Interviewer: The target is a cysteine peptidase of the peptidase M15 family: MTLGENQEAFMRDVEKLLIYLHINGYYVRGGELERTQAQQEIYYNTGKSKTMQSNHLKRCAIDLHIFKNGVWLQSKQDLQEIGNYWESLNSLNRWGGNFTSFLDTPHFERNC

The starting design is an 85-residue minibinder: MKAFAEEFKYIDEKGNTLDVTIFVGVEVENGRKTYRALVLVSNLNSGESEVLDLDEARRFLKGSKGEKIFEYKLRRLFSRARRVR

Predicted complex (target, then binder):
């Protein structure tokens, strides 16, 4: 599967996630999609990222800020059902709330 | 509202891979249940997608390899939605 095909498959899964969120009564704001190499270096050097091989560099990751009832949901517990849905869409999909070395609950990716 | 989703793929008569996702939601207010359903159909060969209601989805799928799978998964989703209190 090419990088372009992975990017397209990722975006189809994002479409499903957004529909799931909206029909479940969440409000969503977009965060980062593409991250430049220079910005990734800054994030790595300041501890905001644990890798130099982020899927944001490939346009295969997106940050989503998720709200319900006027409350910004940030905890693993509050977002776990959403993360489970994301990971059910494809074996390559990973939700940052399930990362073992760094909690990143806004992060949704295709690990391609 | 609480929503559930099911997904399946099938290959149409033209050889396209179609990805069908069914969303069923239920809202309970004062003991009354209101249901909603949306169907996302994506053609993975062309990149086109469309959001359909149930009537549109049934018309789209009629006679296709996806028709029986669609009805089975739709019944499962409504069964889950009915159990929401």
């Amino acid at each position: 599967m090419t990088l372009g095909e992975n990017q397209e498959a990722f975006m189809r899964d994002v479409e499903k996630l957004l529909i799931y969120l909206h029909i479940n009564g969440y409000y969503v704001r977009g965060g980062e999609l593409e991250r430049t190499q220079a910005q990734q270096e800054i994030y790595y050097n300041t501890g905001k990222s644990k890798t130099m091989q982020s899927n944001h560099l490939k346009r295969c990751a997106i940050d989503l800020h998720i709200f319900k009832n006027g409350v910004w949901l940030q905890s693993k517990q509050d977002l776990q059902e959403i993360g489970n849905y994301w990971e059910s869409l494809n074996s390559l999909n990973r939700w940052g709330g399930n990362f073992t070395s760094f909690l990143d609950t806004p992060h949704f990716e295709r690990n391609c | 509202m609480k929503a559930f989703a099911e997904e399946f793929k099938y290959i149409d008569e033209k050889g396209n891979t179609l990805d069908v996702t069914i969303f069923v939601g239920v809202e309970v207010e004062n003991g009354r249940k209101t249901y909603r359903a949306l169907v996302l159909v994506s053609n993975l060969n062309s990149g086109e997608s469309e959001v359909l209601d149930l009537d549109e989805a049934r018309r789209f799928l009629k006679g296709s390899k996806g028709e029986k799978i669609f009805e089975y998964k739709l019944r499962r989703l409504f069964s889950r939605a009915r159990r929401v209190r």

Where do they meet?

Designer: The binder lays its strands across target helices carrying R12, E15, K16, I19, Y20, I23, N24, E81 and Y85. Every structure and binding outcome here is computed, not measured.

Interviewer: Binder E7, on the first strand, forms a salt bridge with target K16. Is E7S expected to raise or lower affinity?

Designer: It is expected to raise it, and this mutant becomes the reference. Serine only grazes target K16 and L89, while binder F23 gains contact with target I23 and binder L40 loses target E15. The bridge may be dispensable because binder D19 also pairs with K16.

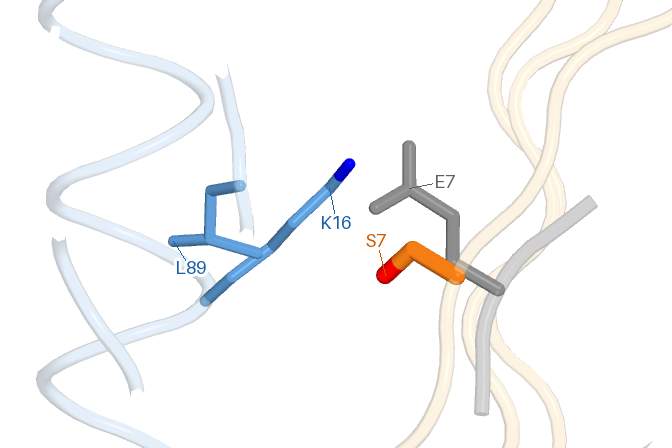
E7S, with the old side chain in gray, the new in orange, and target K16 and L89 in blue. Each close-up shows one of several predicted models, with close polar atoms joined by dashes; the text follows the consensus of the predictions, so the two can differ.

Interviewer: On the same strand, binder A5 rests against target Y85. Is A5L deleterious to binding?

Designer: Yes, severely so in the prediction. No reliable bound arrangement emerges, so I can only infer that leucine is too bulky for the space beside Y85.

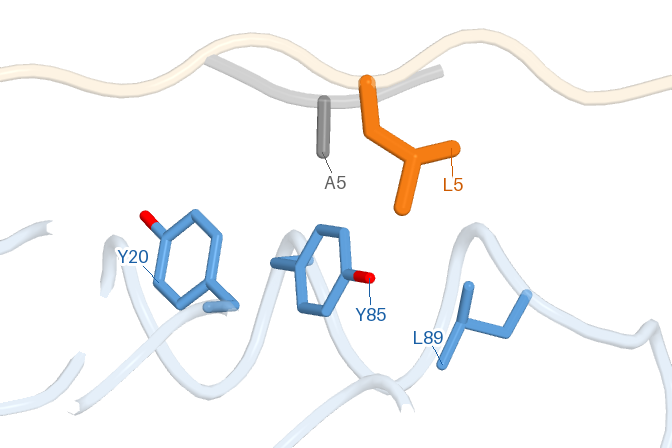
A5L with target Y20, Y85 and L89.

Interviewer: Binder D19 makes its salt bridge to target K16 from the second strand. Is D19I worth pursuing?

Designer: No, it is predicted to bind far worse, and its placement is uncertain. Isoleucine probably leaves the lysine without a charged partner on the binder.

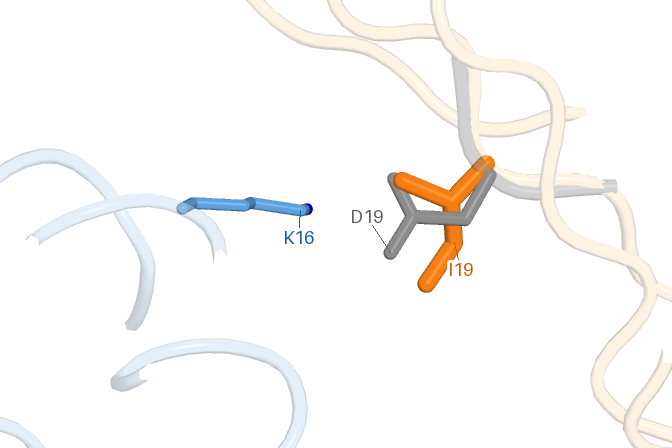
D19I laid onto the reference's pose, with target K16.

Interviewer: Nearby, binder T21 lightly brushes target K16 and Y85. Could T21W boost affinity?

Designer: No, a large drop is predicted, with no dependable model of the complex. Tryptophan may not fit between strand and helices.

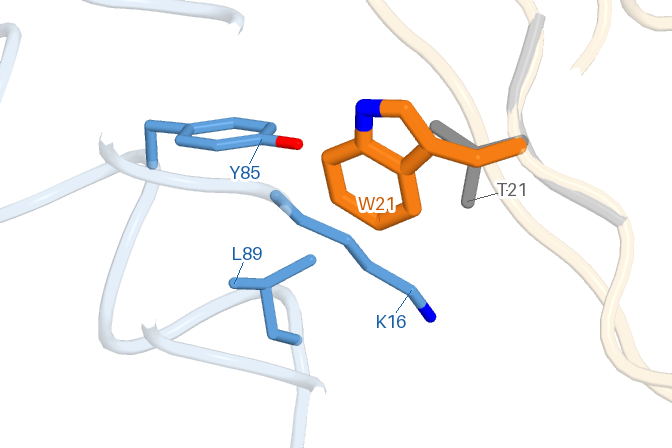
T21W laid onto the reference's pose, with target K16, Y85 and L89.

Interviewer: Binder A3, on the first strand, sits against target I23 and makes a backbone hydrogen bond to target N24. Should A3E enhance or reduce affinity?

Designer: It is expected to reduce it greatly. The binder finds no clear position, perhaps because a longer, charged side chain suits the hydrophobic I23 poorly.

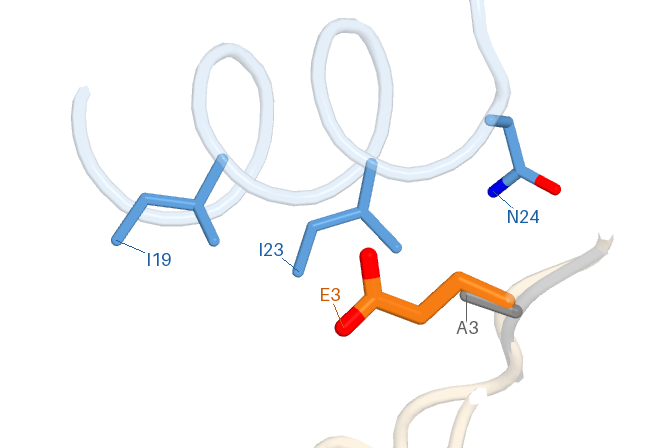
A3E laid onto the reference's pose, with target I19, I23 and N24.

Interviewer: Back to binder T21, at the edge of target K16 and Y85. Does T21E harm binding?

Designer: Yes, the predicted harm is large, and the docking is uncertain. Glutamate could in principle pair with lysine, but its failure alongside tryptophan's suggests the position needs something compact and strand-friendly, like threonine.

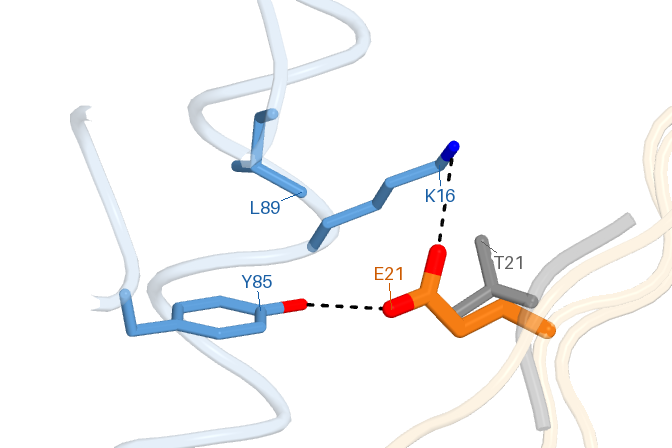
T21E with target K16, Y85 and L89.

Interviewer: Is D19Q worth pursuing, with a polar amide replacing the binder aspartate that bridges to target K16?

Designer: No, modelled binding is far worse, again without a trustworthy pose. Both isoleucine and glutamine remove the negative charge, which suggests that polarity alone is not enough.

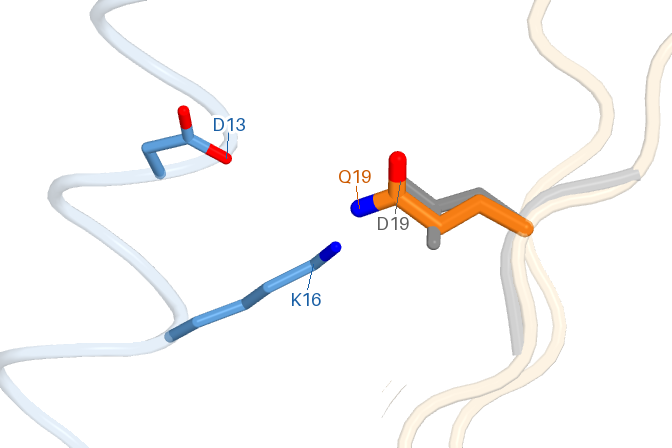
D19Q laid onto the reference's pose, with target D13 and K16.

Interviewer: Binder L44, in a loop, leans on target R12. Could L44Q strengthen binding?

Designer: No, it is predicted to weaken it. Glutamine hardly reaches R12, although binder L40 gains packing against target E15 and I19. Leucine probably covers the hydrocarbon part of the arginine better.

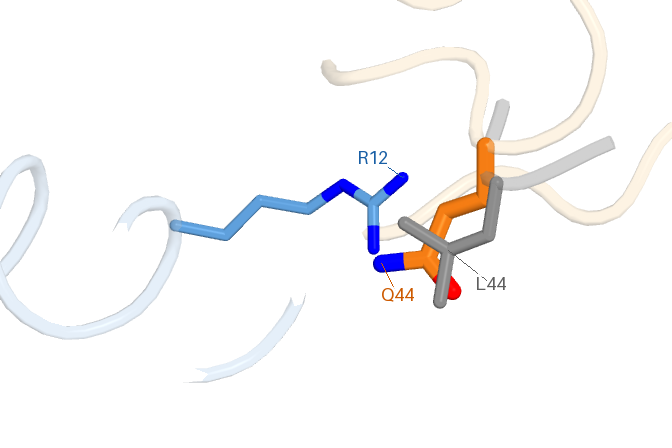
L44Q with target R12.

Interviewer: Binder R36, on the third strand, has no consistent contact with the target. Is R36K expected to enhance or reduce affinity?

Designer: It is expected to enhance it, and it joins E7S in the reference. Lysine makes no lasting contact either. Binder L40 regains target E15, but the contacts don't really explain the gain.

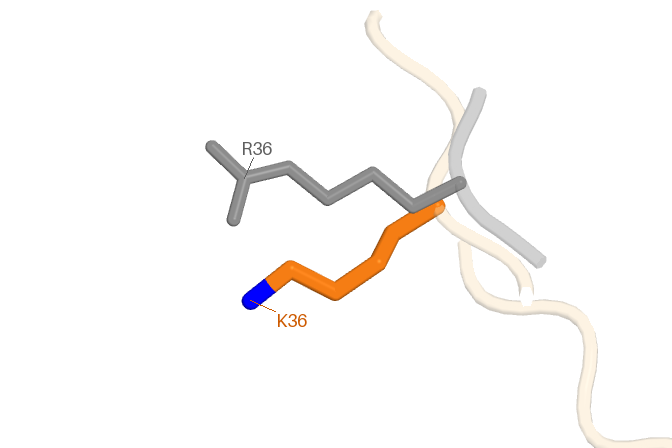
R36K, with no target residue close enough to draw.

Interviewer: Is A3H deleterious, where the binder's alanine meets target I23 and N24?

Designer: Yes, it is predicted to be strongly deleterious. Histidine keeps both contacts and even adds a hydrogen bond to the backbone of I23, while binder L40 loses target E15. Taken with A3E, this suggests that a larger side chain disturbs how the sheet sits.

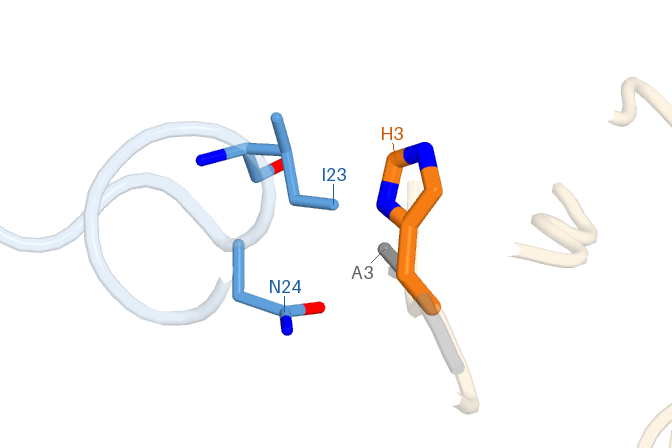
A3H with target I23 and N24.

Interviewer: Binder S42, on the third strand, just skims target R12. Is S42T worth pursuing?

Designer: No, its computed binding is worse. Threonine touches R12 just as faintly, so its branch next to the backbone may add bulk without useful reach.

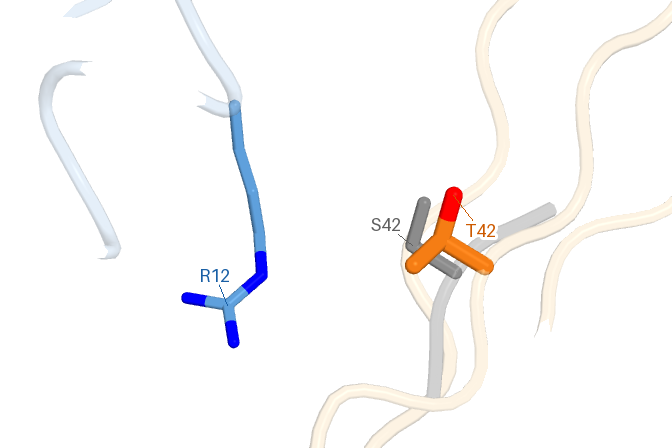
S42T with target R12.

Interviewer: Could L44F boost affinity, putting a ring where the binder's leucine meets target R12?

Designer: No, a reduction is predicted. Phenylalanine still lies against R12, and binder G47 gains a backbone hydrogen bond to that arginine, so the contacts don't account for the loss. Given L44Q, leucine's shape may matter as well as its hydrophobicity.

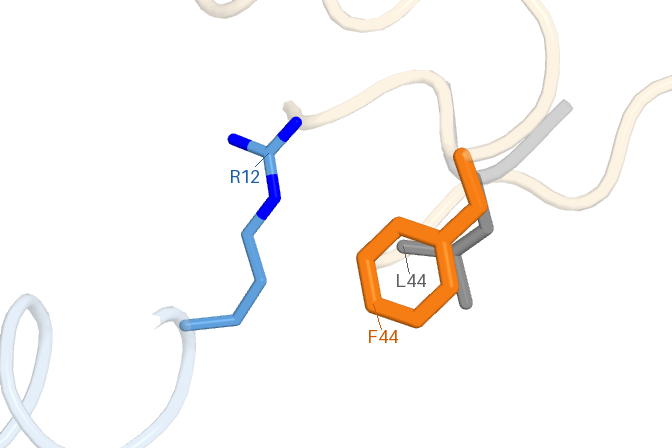
L44F with target R12.

Interviewer: Binder S46, in the same loop, has no stable partner on the target. Which way should S46T move affinity?

Designer: Neither way; it is expected to stay about level. Threonine doesn't engage the target either, which probably explains it. The reference keeps serine.

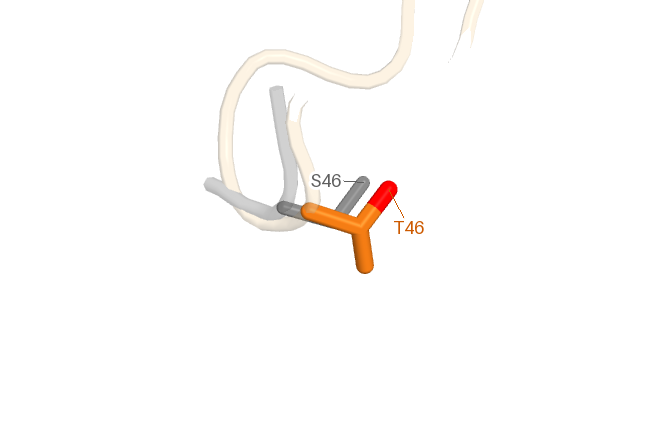
S46T, with no target residue near enough to show.

Interviewer: Returning to binder S42 and its faint touch on target R12, is S42Q deleterious?

Designer: No, it is predicted to be highly advantageous, and it enters the reference. Glutamine lies along R12 and hydrogen-bonds to both its backbone and target E15. Binder S49, on the fourth strand, also gains a hydrogen bond to E15, and binder L40 gains packing against target K16 and I19. The longer amide apparently spans a gap that serine and threonine cannot.

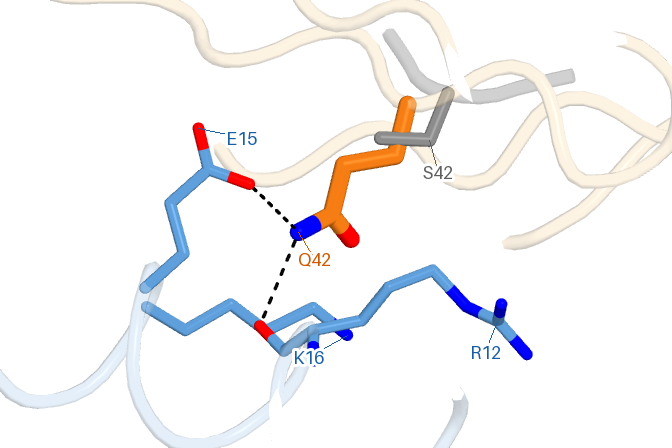
S42Q with target R12, E15 and K16.

Interviewer: Binder F23, on the second strand, nestles against target I19, Y20 and I23. Is F23D worth pursuing?

Designer: No, it is predicted to bind far worse. Aspartate keeps only I23, which binder K36 now also contacts. The likely cost is putting a small, charged group on a hydrophobic patch that the ring covers well.

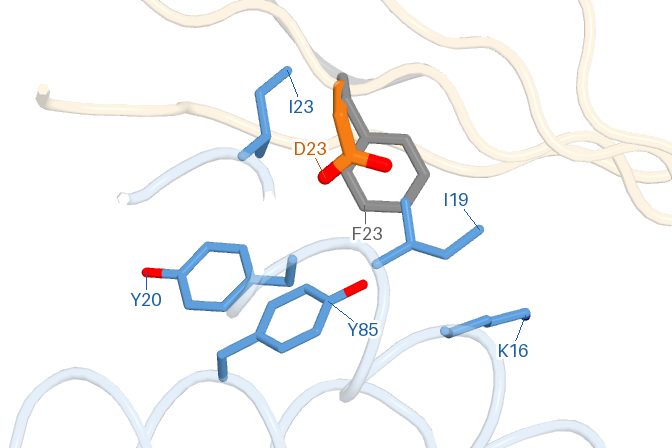
F23D with target K16, I19, Y20, I23 and Y85.

Interviewer: In the reference, binder K36 has only a glancing contact with target I23. Could K36F boost binding?

Designer: No, modelled binding falls. Phenylalanine makes no persistent contact with the target, so it may simply add exposed hydrophobic surface.

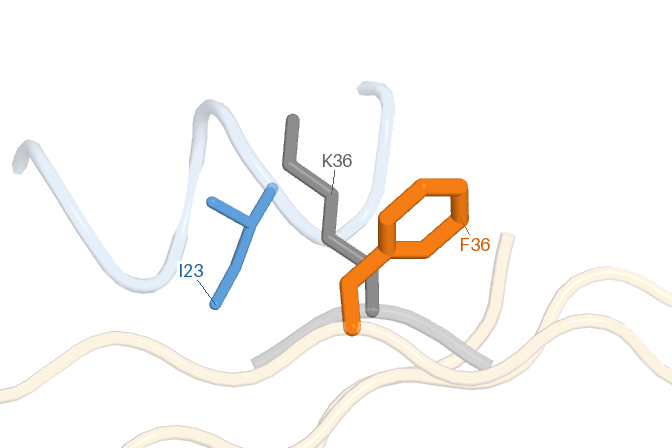
K36F with target I23.

Interviewer: Which design is best overall?

Designer: E7S/R36K/S42Q, which has a confidently modelled interface and is predicted to bind far better than the start: MKAFAESFKYIDEKGNTLDVTIFVGVEVENGRKTYKALVLVQNLNSGESEVLDLDEARRFLKGSKGEKIFEYKLRRLFSRARRVR

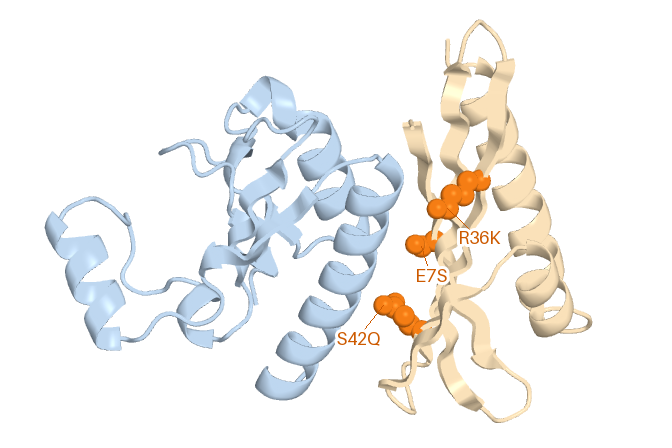
The final complex, with the target pale blue, the binder pale orange, and the side chains changed by E7S/R36K/S42Q as orange spheres.

Interviewer: So what does this target want from a binder?

Designer: The predictions favor a hydrophobic centre, with binder F23 on target I19, Y20 and I23, and binder L40 on target E15, K16 and I19. Around it, they favor an acid at binder 19 for target K16, glutamine at 42 to reach target R12 and E15, and leucine at 44 against R12. Binder S49 bonds to E15 too, and binder K2 forms a salt bridge with target E81, though no substitution tests K2, L40 or S49.

They also favor keeping binder A3, A5 and T21 small, with serine over glutamate at 7 and lysine over arginine or phenylalanine at 36. They argue against enlarging those small residues, removing the charge at 19, or putting an acid in place of the ring at 23.